# Antibody variants against a glycine cleavage system H protein

A tyrosine, the one aromatic residue in a patch rich in acidic and aliphatic side chains, marked the site on the lipoyl-binding domain of Thermoanaerobacter sp. glycine cleavage system H protein. The binder was an antibody Fv, numbered sequentially along each chain. All structures and binding changes here were computed, not measured.

Target: KAYIGITDYAQHSLGNIVYIELPEVGAELSAGDVLGVVESVKAASDVYTPVDGKVLEVNNAIVDDPSLVNNDPYGSWMALVE

Starting Fv: VH: QVQLQESGPGLVKPSETLSLTCTVSGFSITRYALHWVRQAPGKGLEWLGVILLNGHTSYNTPFTSRLTISVDTSKNQFSLKLSSVTAADTAVYYCARNSQFAILHWGQGTLVTVSS VL: EIVLTQSPDFQSVTPKEKVTITCRASQSIGSRLHWYQQKPDQSPKLLIKHASKLESGIPSRFSGSGSGTDFTLTINSLEAEDAATYYCQQRMQLRYTFGQGTKLEIK

Predicted starting complex, target first:
């Protein structure tokens, strides 16, 4: 099992995050697939899964409040993949 | 099984407000981005807007002053209101939901005619 | 605003031929482009997501390519059932706008 999130470096490149999309629970992903979308006022970034696996959980808290990613990028995970 | 179904009046008079509801099953509307798309007879698809998981909306530029998309979580429904309609608003209206960052699940569409 | 322009608007096609449809974005959108098929009196159907990823259940004769501003949908060996209107759609800047459509008809 692996938690996947955005790094502090990638967060700095995006600026203030206003929109996050996460995959559906149960989605079957291959390494390199789009795991999520993170958009700021100035840029959009796709987040890719580094591993194959099924999405077990998604972090709905950051969808509800995208600023959590700016405030705590290492603690604001996006998806749990098995 | 994911399903979306549009409902509302098929005939609306000019200058009135077009109001549609999308009833969904198989998922919670609070977990997905939800869209309205329309298609005038013989014309292409026109994206109207989206309501995001956090309740924020983004509307296509021509509709920003007339369009409201909202959710009713207690009924697992979301809605469209388009004010001050004219004959140009006659179209088939679709509600739709994202999956893996693309619109995958569509309602069957409902024709709304704007006519006296 | 990002505008998607498809080419051609209309094409009369023969079964088993290779068909290409293009979509040009007015500014770079990376790979944030999807392709849809719509048959008469039906809802649109997702074919290709993220420029090149085939959606589950879509025949392998469909493929997509491109990035940035220039994108192509290819039907490698056309079937009669592929007569339909095809739309590209971008998803950038919180907007999900469509191209004007390309209609394919059987000769």
């Amino acid at each position: 099992k692996a938690y996947i999130g955005i790094t502090d470096y990638a967060q700095h490149s995006l600026g203030n995050i206003v929109y996050i999309e996460l995959p559906e629970v149960g989605a079957e992903l291959s390494a390199g697939d789009v795991l999520g979308v993170v958009e700021s006022v100035k840029a959009a970034s796709d987040v890719y899964t580094p591993v194959d696996g099924k999405v077990l959980e998604v972090n709905n808290a950051i969808v509800d409040d995208p600023s959590l990613v700016n405030n705590d990028p290492y603690g604001s995970w996006m998806a749990l993949v098995e | 099984q994911v399903q979306l179904q549009e409902s509302g009046p098929g005939l609306v008079k000019p200058s009135e407000t077009l109001s549609l509801t999308c009833t969904v099953s198989g998922f919670s509307i609070t977990r997905y981005a939800l869209h309205w798309v329309r298609q005038a007879p013989g014309k292409g698809l026109e994206w109207l807007g989206v309501i995001l998981l956090n309740g924020h909306t983004s509307y296509n530029t021509p509709f920003t002053s007339r369009l409201t998309i909202s959710v009713d979580t207690s009924k697992n429904q979301f809605s469209l209101k388009l004010s001050s309609v004219t004959a140009a608003d006659t179209a088939v209206y679709y509600c739709a939901r994202n999956s893996q960052f693309a619109i995958l699940h569509w309602g069957q569409g409902t024709l709304v005619t704007v006519s006296s | 605003e990002i505008v998607l322009t498809q080419s051609p608007d209309f094409q009369s096609v023969t079964p088993k031929e290779k068909v290409t449809i293009t979509c040009r974005a007015s500014q770079s959108i990376g790979s944030r482009l999807h392709w849809y098929q719509q048959k008469p009196d039906q809802s649109p159907k997702l074919l290709i997501k993220h420029a090149s990823k085939l959606e589950s259940g879509i025949p392998s004769r469909f493929s997509g390519s491109g990035s940035g501003t220039d994108f192509t949908l290819t039907i490698n060996s056309l079937e009669a059932e592929d007569a339909a209107t095809y739309y590209c759609q971008q998803r950038m800047q919180l907007r999900y706008t469509f191209g004007q459509g390309t209609k394919l008809e059987i000769k």

Each step modified the template, meaning the best design up to that point.

Step 1. Heavy-chain R31L was predicted to bind far worse than the starting Fv. The arginine had rested against target Asn60 and hydrogen-bonded to it. Leucine offered neither a charge nor a polar side chain, but the variant could not be placed reliably, so its contacts were unknown.

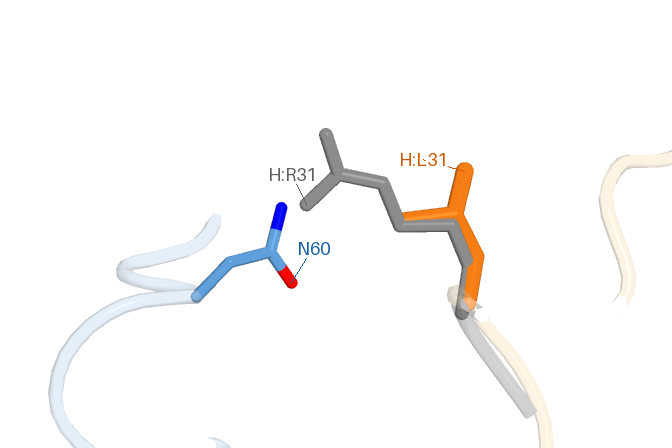
Heavy-chain R31L laid onto the earlier pose, with the old side chain gray, the new one orange and target Asn60 blue. Only one of the repeated predictions is pictured each time, with dashes for its possible hydrogen bonds; the description keeps to bonds found in a majority of the models.

Step 2. Heavy-chain F101W + light-chain Q93S was expected to hurt badly. Phe101, in CDR-H3, had lain across target Glu21 to Pro23 and Val34 to Val37, whereas Gln93 only grazed target Glu39. Tryptophan may have been too bulky for that largely nonpolar surface, though with paired substitutions and no dependable pose the cause stayed open.

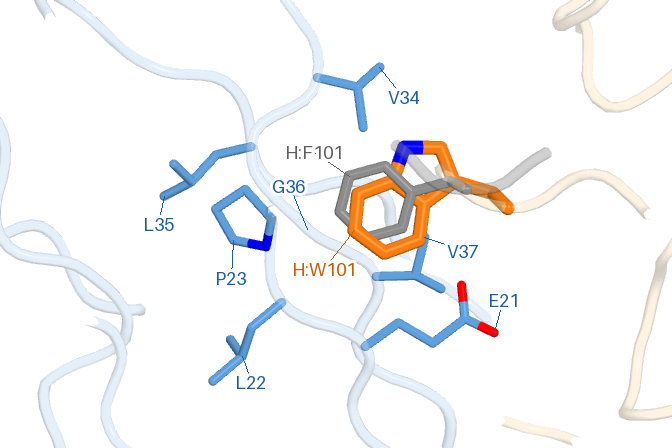
Heavy-chain F101W with target Glu21 to Pro23 and Val34 to Val37.

Step 3. With heavy-chain F101M + light-chain R32A, predicted binding was far worse. A flexible side chain replaced the flat ring, and alanine removed the charge that had paired with target Asp46. Either loss could have mattered, and no trustworthy model of the complex emerged.

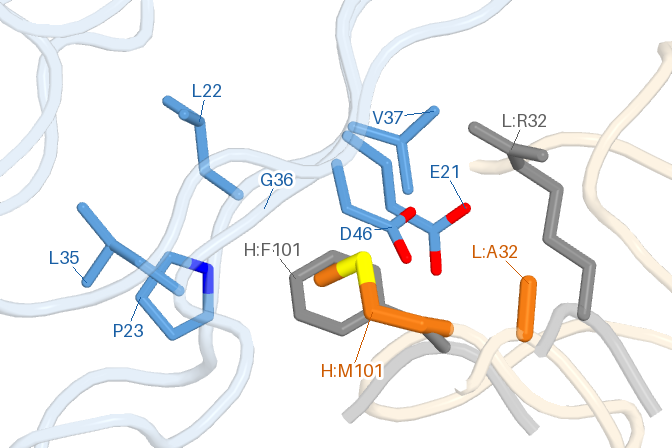
Heavy-chain F101M + light-chain R32A with target Glu21 to Pro23, Leu35 to Val37 and Asp46.

Step 4. Heavy-chain L52V + L53P was predicted to bind far better and became the template. In CDR-H2, Val52 kept the contact with target Tyr19, while Pro53 reached that ring as well as target Val63. Heavy-chain Ala33 also met Tyr19, heavy-chain His56 met target Val18, and heavy-chain Gln100 gained a backbone hydrogen bond to target Glu21, although heavy-chain Arg31 lost its bond to Asn60. The more compact side chains perhaps let the loops settle closer, but neither could be credited alone.

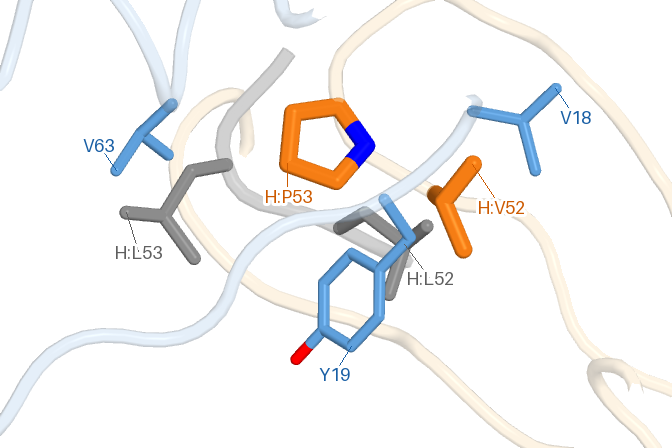
Heavy-chain L52V + L53P with target Val18, Tyr19 and Val63.

Step 5. Light-chain R32L was expected to hurt greatly. The CDR-L1 arginine had formed a salt bridge with target Asp46 and a hydrogen bond to the backbone of target Ala44, while also lying against that alanine. Leucine kept only the packing, suggesting that the polar interactions were the valuable part.

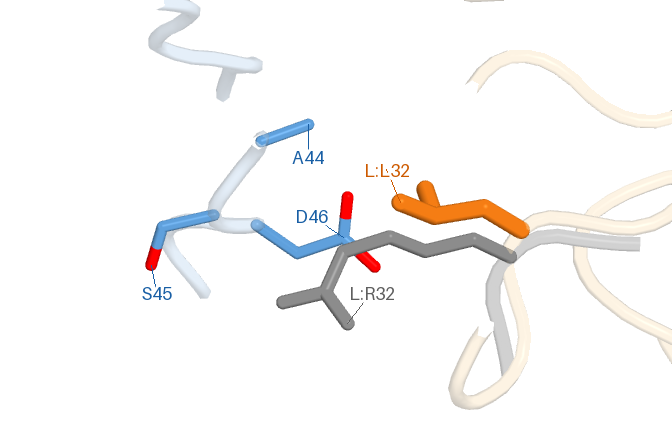
Light-chain R32L beside target Ala44, Ser45 and Asp46.

Step 6. Heavy-chain H56F left predicted binding about the same and was not kept. Phenylalanine touched target Val18, as histidine had, and also reached target Val41. A nonpolar ring suited these valines chemically, yet the added contact brought no clear benefit.

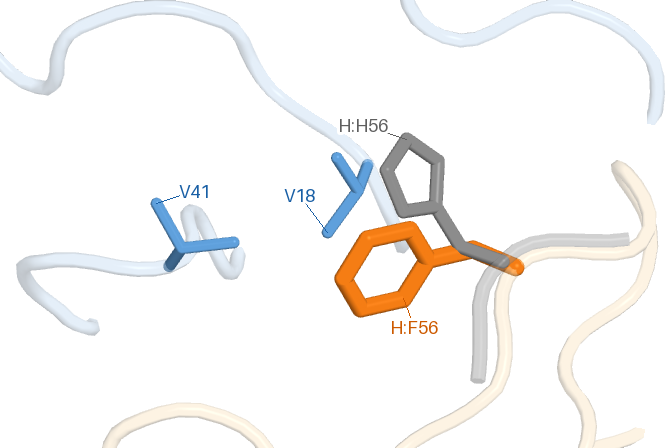
Heavy-chain H56F with target Val18 and Val41.

Step 7. The heavy-chain V52E variant was predicted to bind far worse. Valine had sat against target Tyr19, and its replacement yielded no reliable pose. Burying a carboxylate beside that ring, on an already acidic surface, was probably costly.

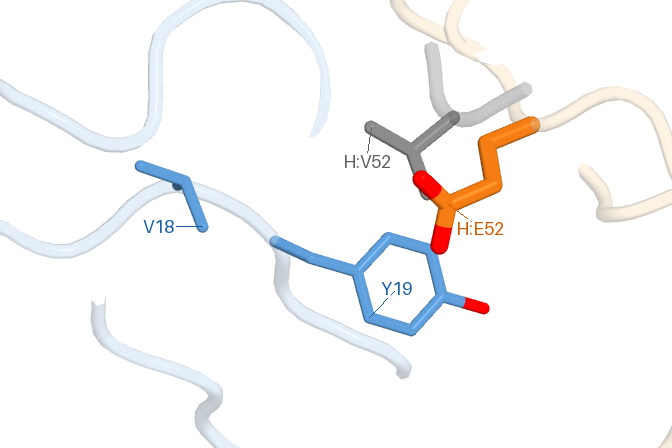
Heavy-chain V52E near target Val18 and Tyr19.

Step 8. Heavy-chain R97N was expected to help and was carried forward. It gave up a salt bridge to target Glu24, and the asparagine made no lasting target contact. Elsewhere, heavy-chain Arg31 met target Val63, heavy-chain Tyr32 met target Glu21, and heavy-chain Ala33 gained a backbone hydrogen bond to target Tyr19. Heavy-chain Pro53 left Val63, and light-chain Leu94 left Tyr19 and Glu39. The benefit may have come from this resettling, since the local contacts did not explain it.

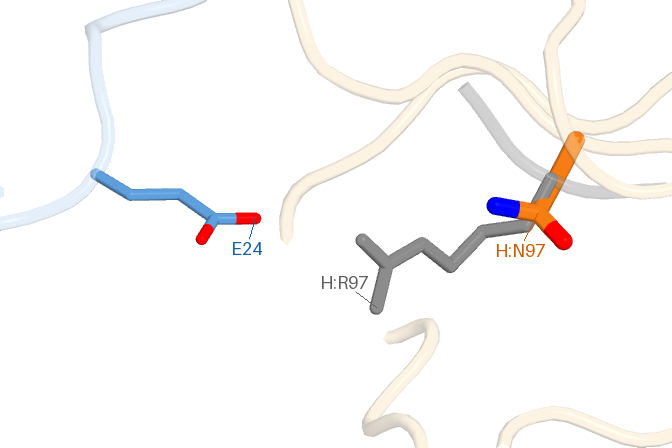
Heavy-chain R97N with target Glu24.

Step 9. Light-chain K53V made little predicted difference, so the template kept lysine. The salt bridge to target Asp33 disappeared and valine found no steady partner, implying that this ion pair contributed little overall.

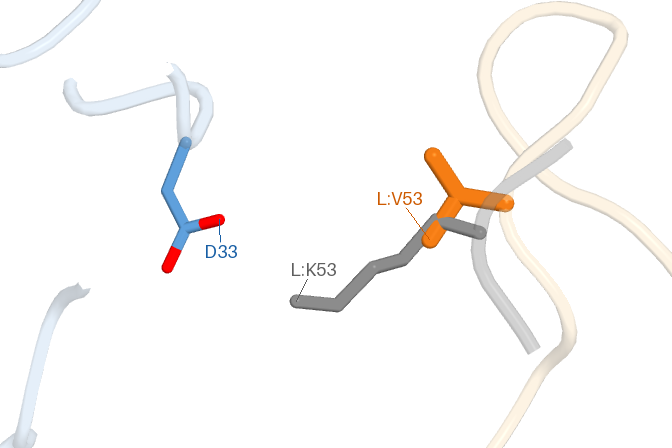
Light-chain K53V with target Asp33.

Step 10. Heavy-chain A33N + light-chain Q93M was predicted to bind far worse. Asn33 hydrogen-bonded to target Tyr19 in place of alanine's packing and backbone bond, while Met93 gained packing and a backbone bond with target Glu39. Several heavy-chain contacts shifted, including Pro53 moving from target Tyr19 to Val63. Crowding at the tyrosine was a plausible cause, although neither substitution was tested alone.

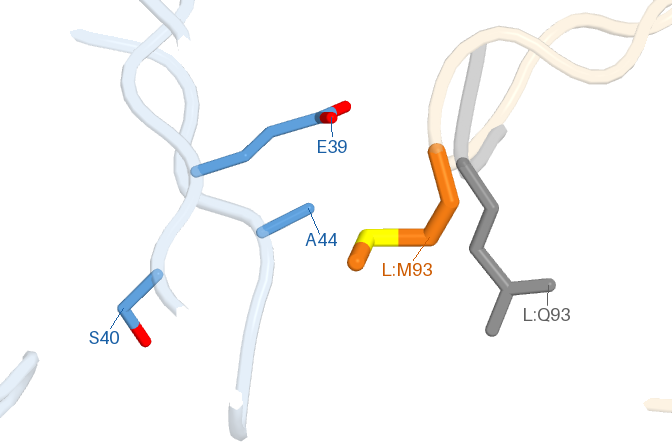
Light-chain Q93M with target Glu39, Ser40 and Ala44, the old binder laid onto the new pose.

Step 11. Light-chain R91N + Q93L was expected to hurt. Arg91, in CDR-L3, had touched target Val37 and formed salt bridges with target Glu39 and Asp46, whereas asparagine merely brushed Glu39. Leu93 added a backbone bond to Glu39 and contacts with target Lys42 and Ala43, and light-chain Arg32 gained a bridge to Glu39 but lost its bond to Ala44. The gains apparently failed to offset the missing charge.

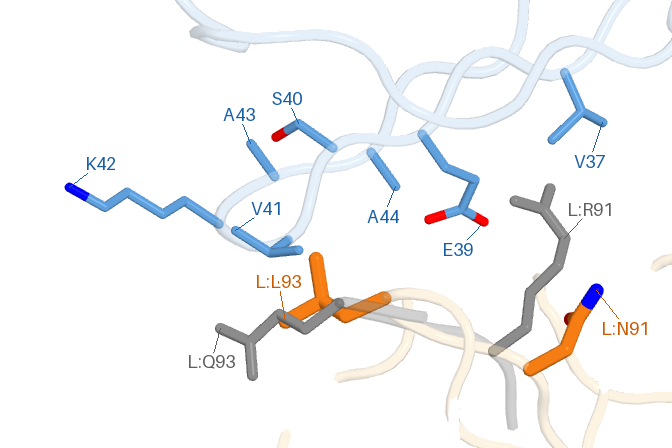
Light-chain R91N + Q93L with target Val37 and Glu39 to Ala44.

Step 12. Far worse binding was predicted for light-chain H50M + R91V. His50 had leaned on target Val34, and valine could not reproduce the salt bridges of Arg91. The result again fitted a need for positive charge at position 91, but the pose was uncertain and the histidine's loss may have contributed.

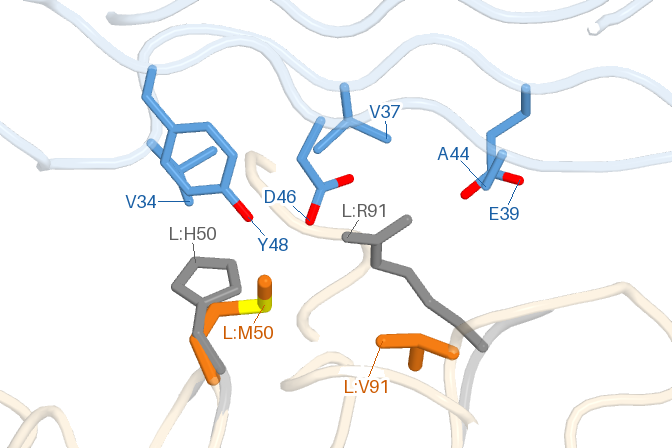
Light-chain H50M + R91V laid onto the earlier pose, near target Val34, Val37, Glu39 and Asp46.

Step 13. Heavy-chain R31Y was expected to hurt severely. In this template, the arginine lay against target Asn60 and Val63 and paired with target Asp64, all in a helical stretch. Tyrosine retained only Asn60, and contacts regained by heavy-chain Pro53 and light-chain Leu94 did not compensate. Together with the leucine variant, this suggested a preference for a long, positive side chain.

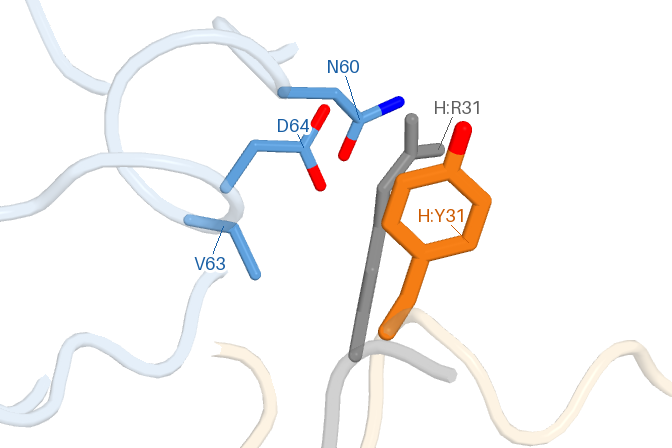
Heavy-chain R31Y beside target Asn60, Val63 and Asp64.

Step 14. Heavy-chain N98L was predicted to bind far worse. A hydrogen bond to target Glu21 became simple packing, and the heavy-chain contacts gained in step 8 were lost. Although light-chain Arg91 now paired with Glu21, a nonpolar neighbour probably suited that carboxylate poorly.

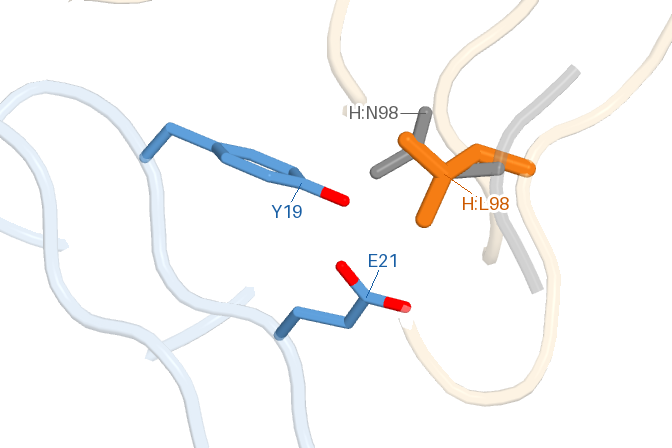
Heavy-chain N98L with target Tyr19 and Glu21.

Step 15. Light-chain Y96R was expected to help, and it entered the template. Tyrosine had only skimmed target Tyr19 and Glu39, whereas arginine formed a salt bridge with Glu39. Light-chain Met92 and Leu94 gained backbone-to-backbone hydrogen bonds with target Ala44 and Val41, respectively. Light-chain Arg91 released Glu39 and Val37 but kept Asp46, and heavy-chain Asn54 lost a bond to the target Val18 backbone. Giving Glu39 its own partner may have aligned CDR-L3 better with the target.

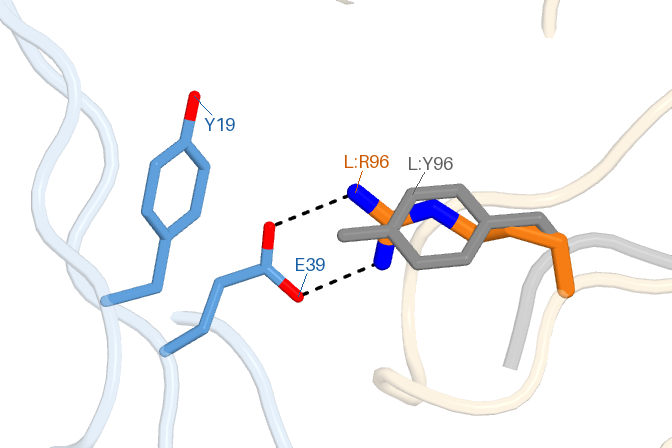
Light-chain Y96R with target Tyr19 and Glu39.

Step 16. Heavy-chain H56F + light-chain M92F was predicted to bind about as well as the template and was not adopted. Either ring at position 56 touched target Val18 and Val41. Phe92, like methionine, lay against target Ala43 and made the backbone bond to Ala44, so the interface changed little.

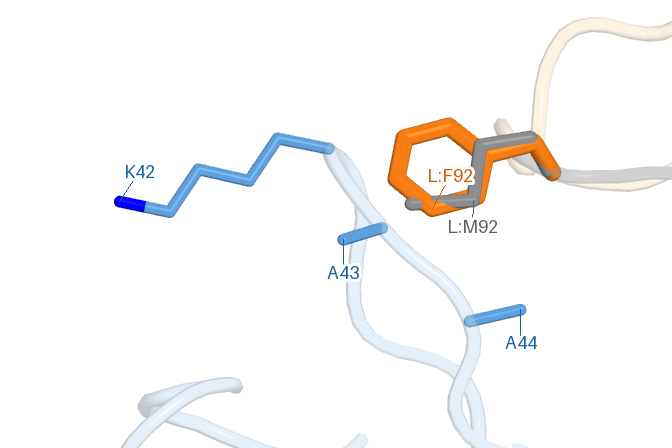
Light-chain M92F with target Lys42, Ala43 and Ala44.

Step 17. Light-chain L94M was expected to be roughly neutral, and leucine stayed. Methionine preserved the packing and backbone bond with target Val41 and extended to target Val18 and Glu39. The backbone bond, available to either residue, perhaps mattered more than the extra reach.

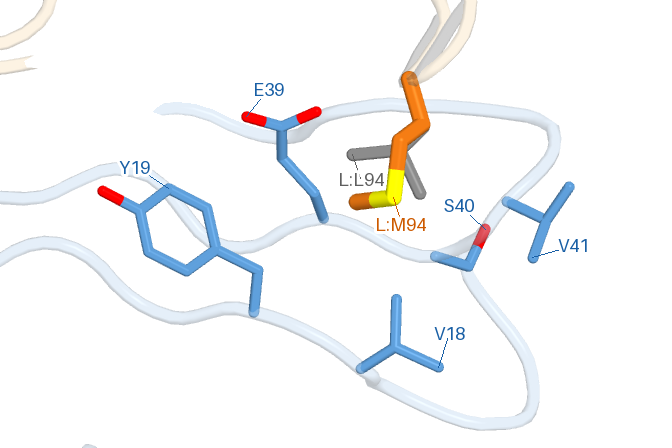
Light-chain L94M with target Val18, Tyr19 and Glu39 to Val41.

The best design carried heavy-chain L52V + L53P + R97N and light-chain Y96R, and was predicted to bind far better than the starting Fv.

Final Fv: VH: QVQLQESGPGLVKPSETLSLTCTVSGFSITRYALHWVRQAPGKGLEWLGVIVPNGHTSYNTPFTSRLTISVDTSKNQFSLKLSSVTAADTAVYYCANNSQFAILHWGQGTLVTVSS VL: EIVLTQSPDFQSVTPKEKVTITCRASQSIGSRLHWYQQKPDQSPKLLIKHASKLESGIPSRFSGSGSGTDFTLTINSLEAEDAATYYCQQRMQLRRTFGQGTKLEIK

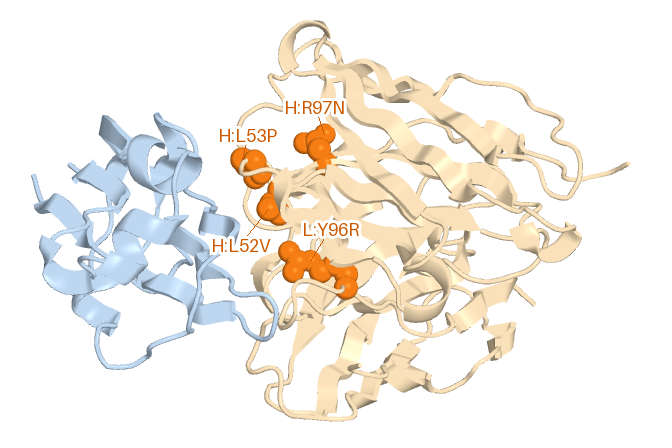
The final complex, with the target pale blue, the binder pale orange and side chains that differ from the start as orange spheres.

Overall, the predictions favored arginines facing particular target acids: light-chain 32 and 91 at Asp46, light-chain 96 at Glu39, and heavy-chain 31 at Asp64. Not every salt bridge counted, as those to target Glu24 and Asp33 were dispensable. They also favored compact heavy-chain residues (Ala33, Val52 and Pro53) around target Tyr19, a hydrogen-bonding side chain at heavy-chain 98 for target Glu21, and phenylalanine at heavy-chain 101, though its replacements were tried only in pairs. Heavy-chain 56 and light-chain 92 and 94 tolerated nonpolar alternatives without gain. The changes to avoid, by these predictions, were removing the key arginines, adding bulk or negative charge beside Tyr19, and making the partner of Glu21 nonpolar.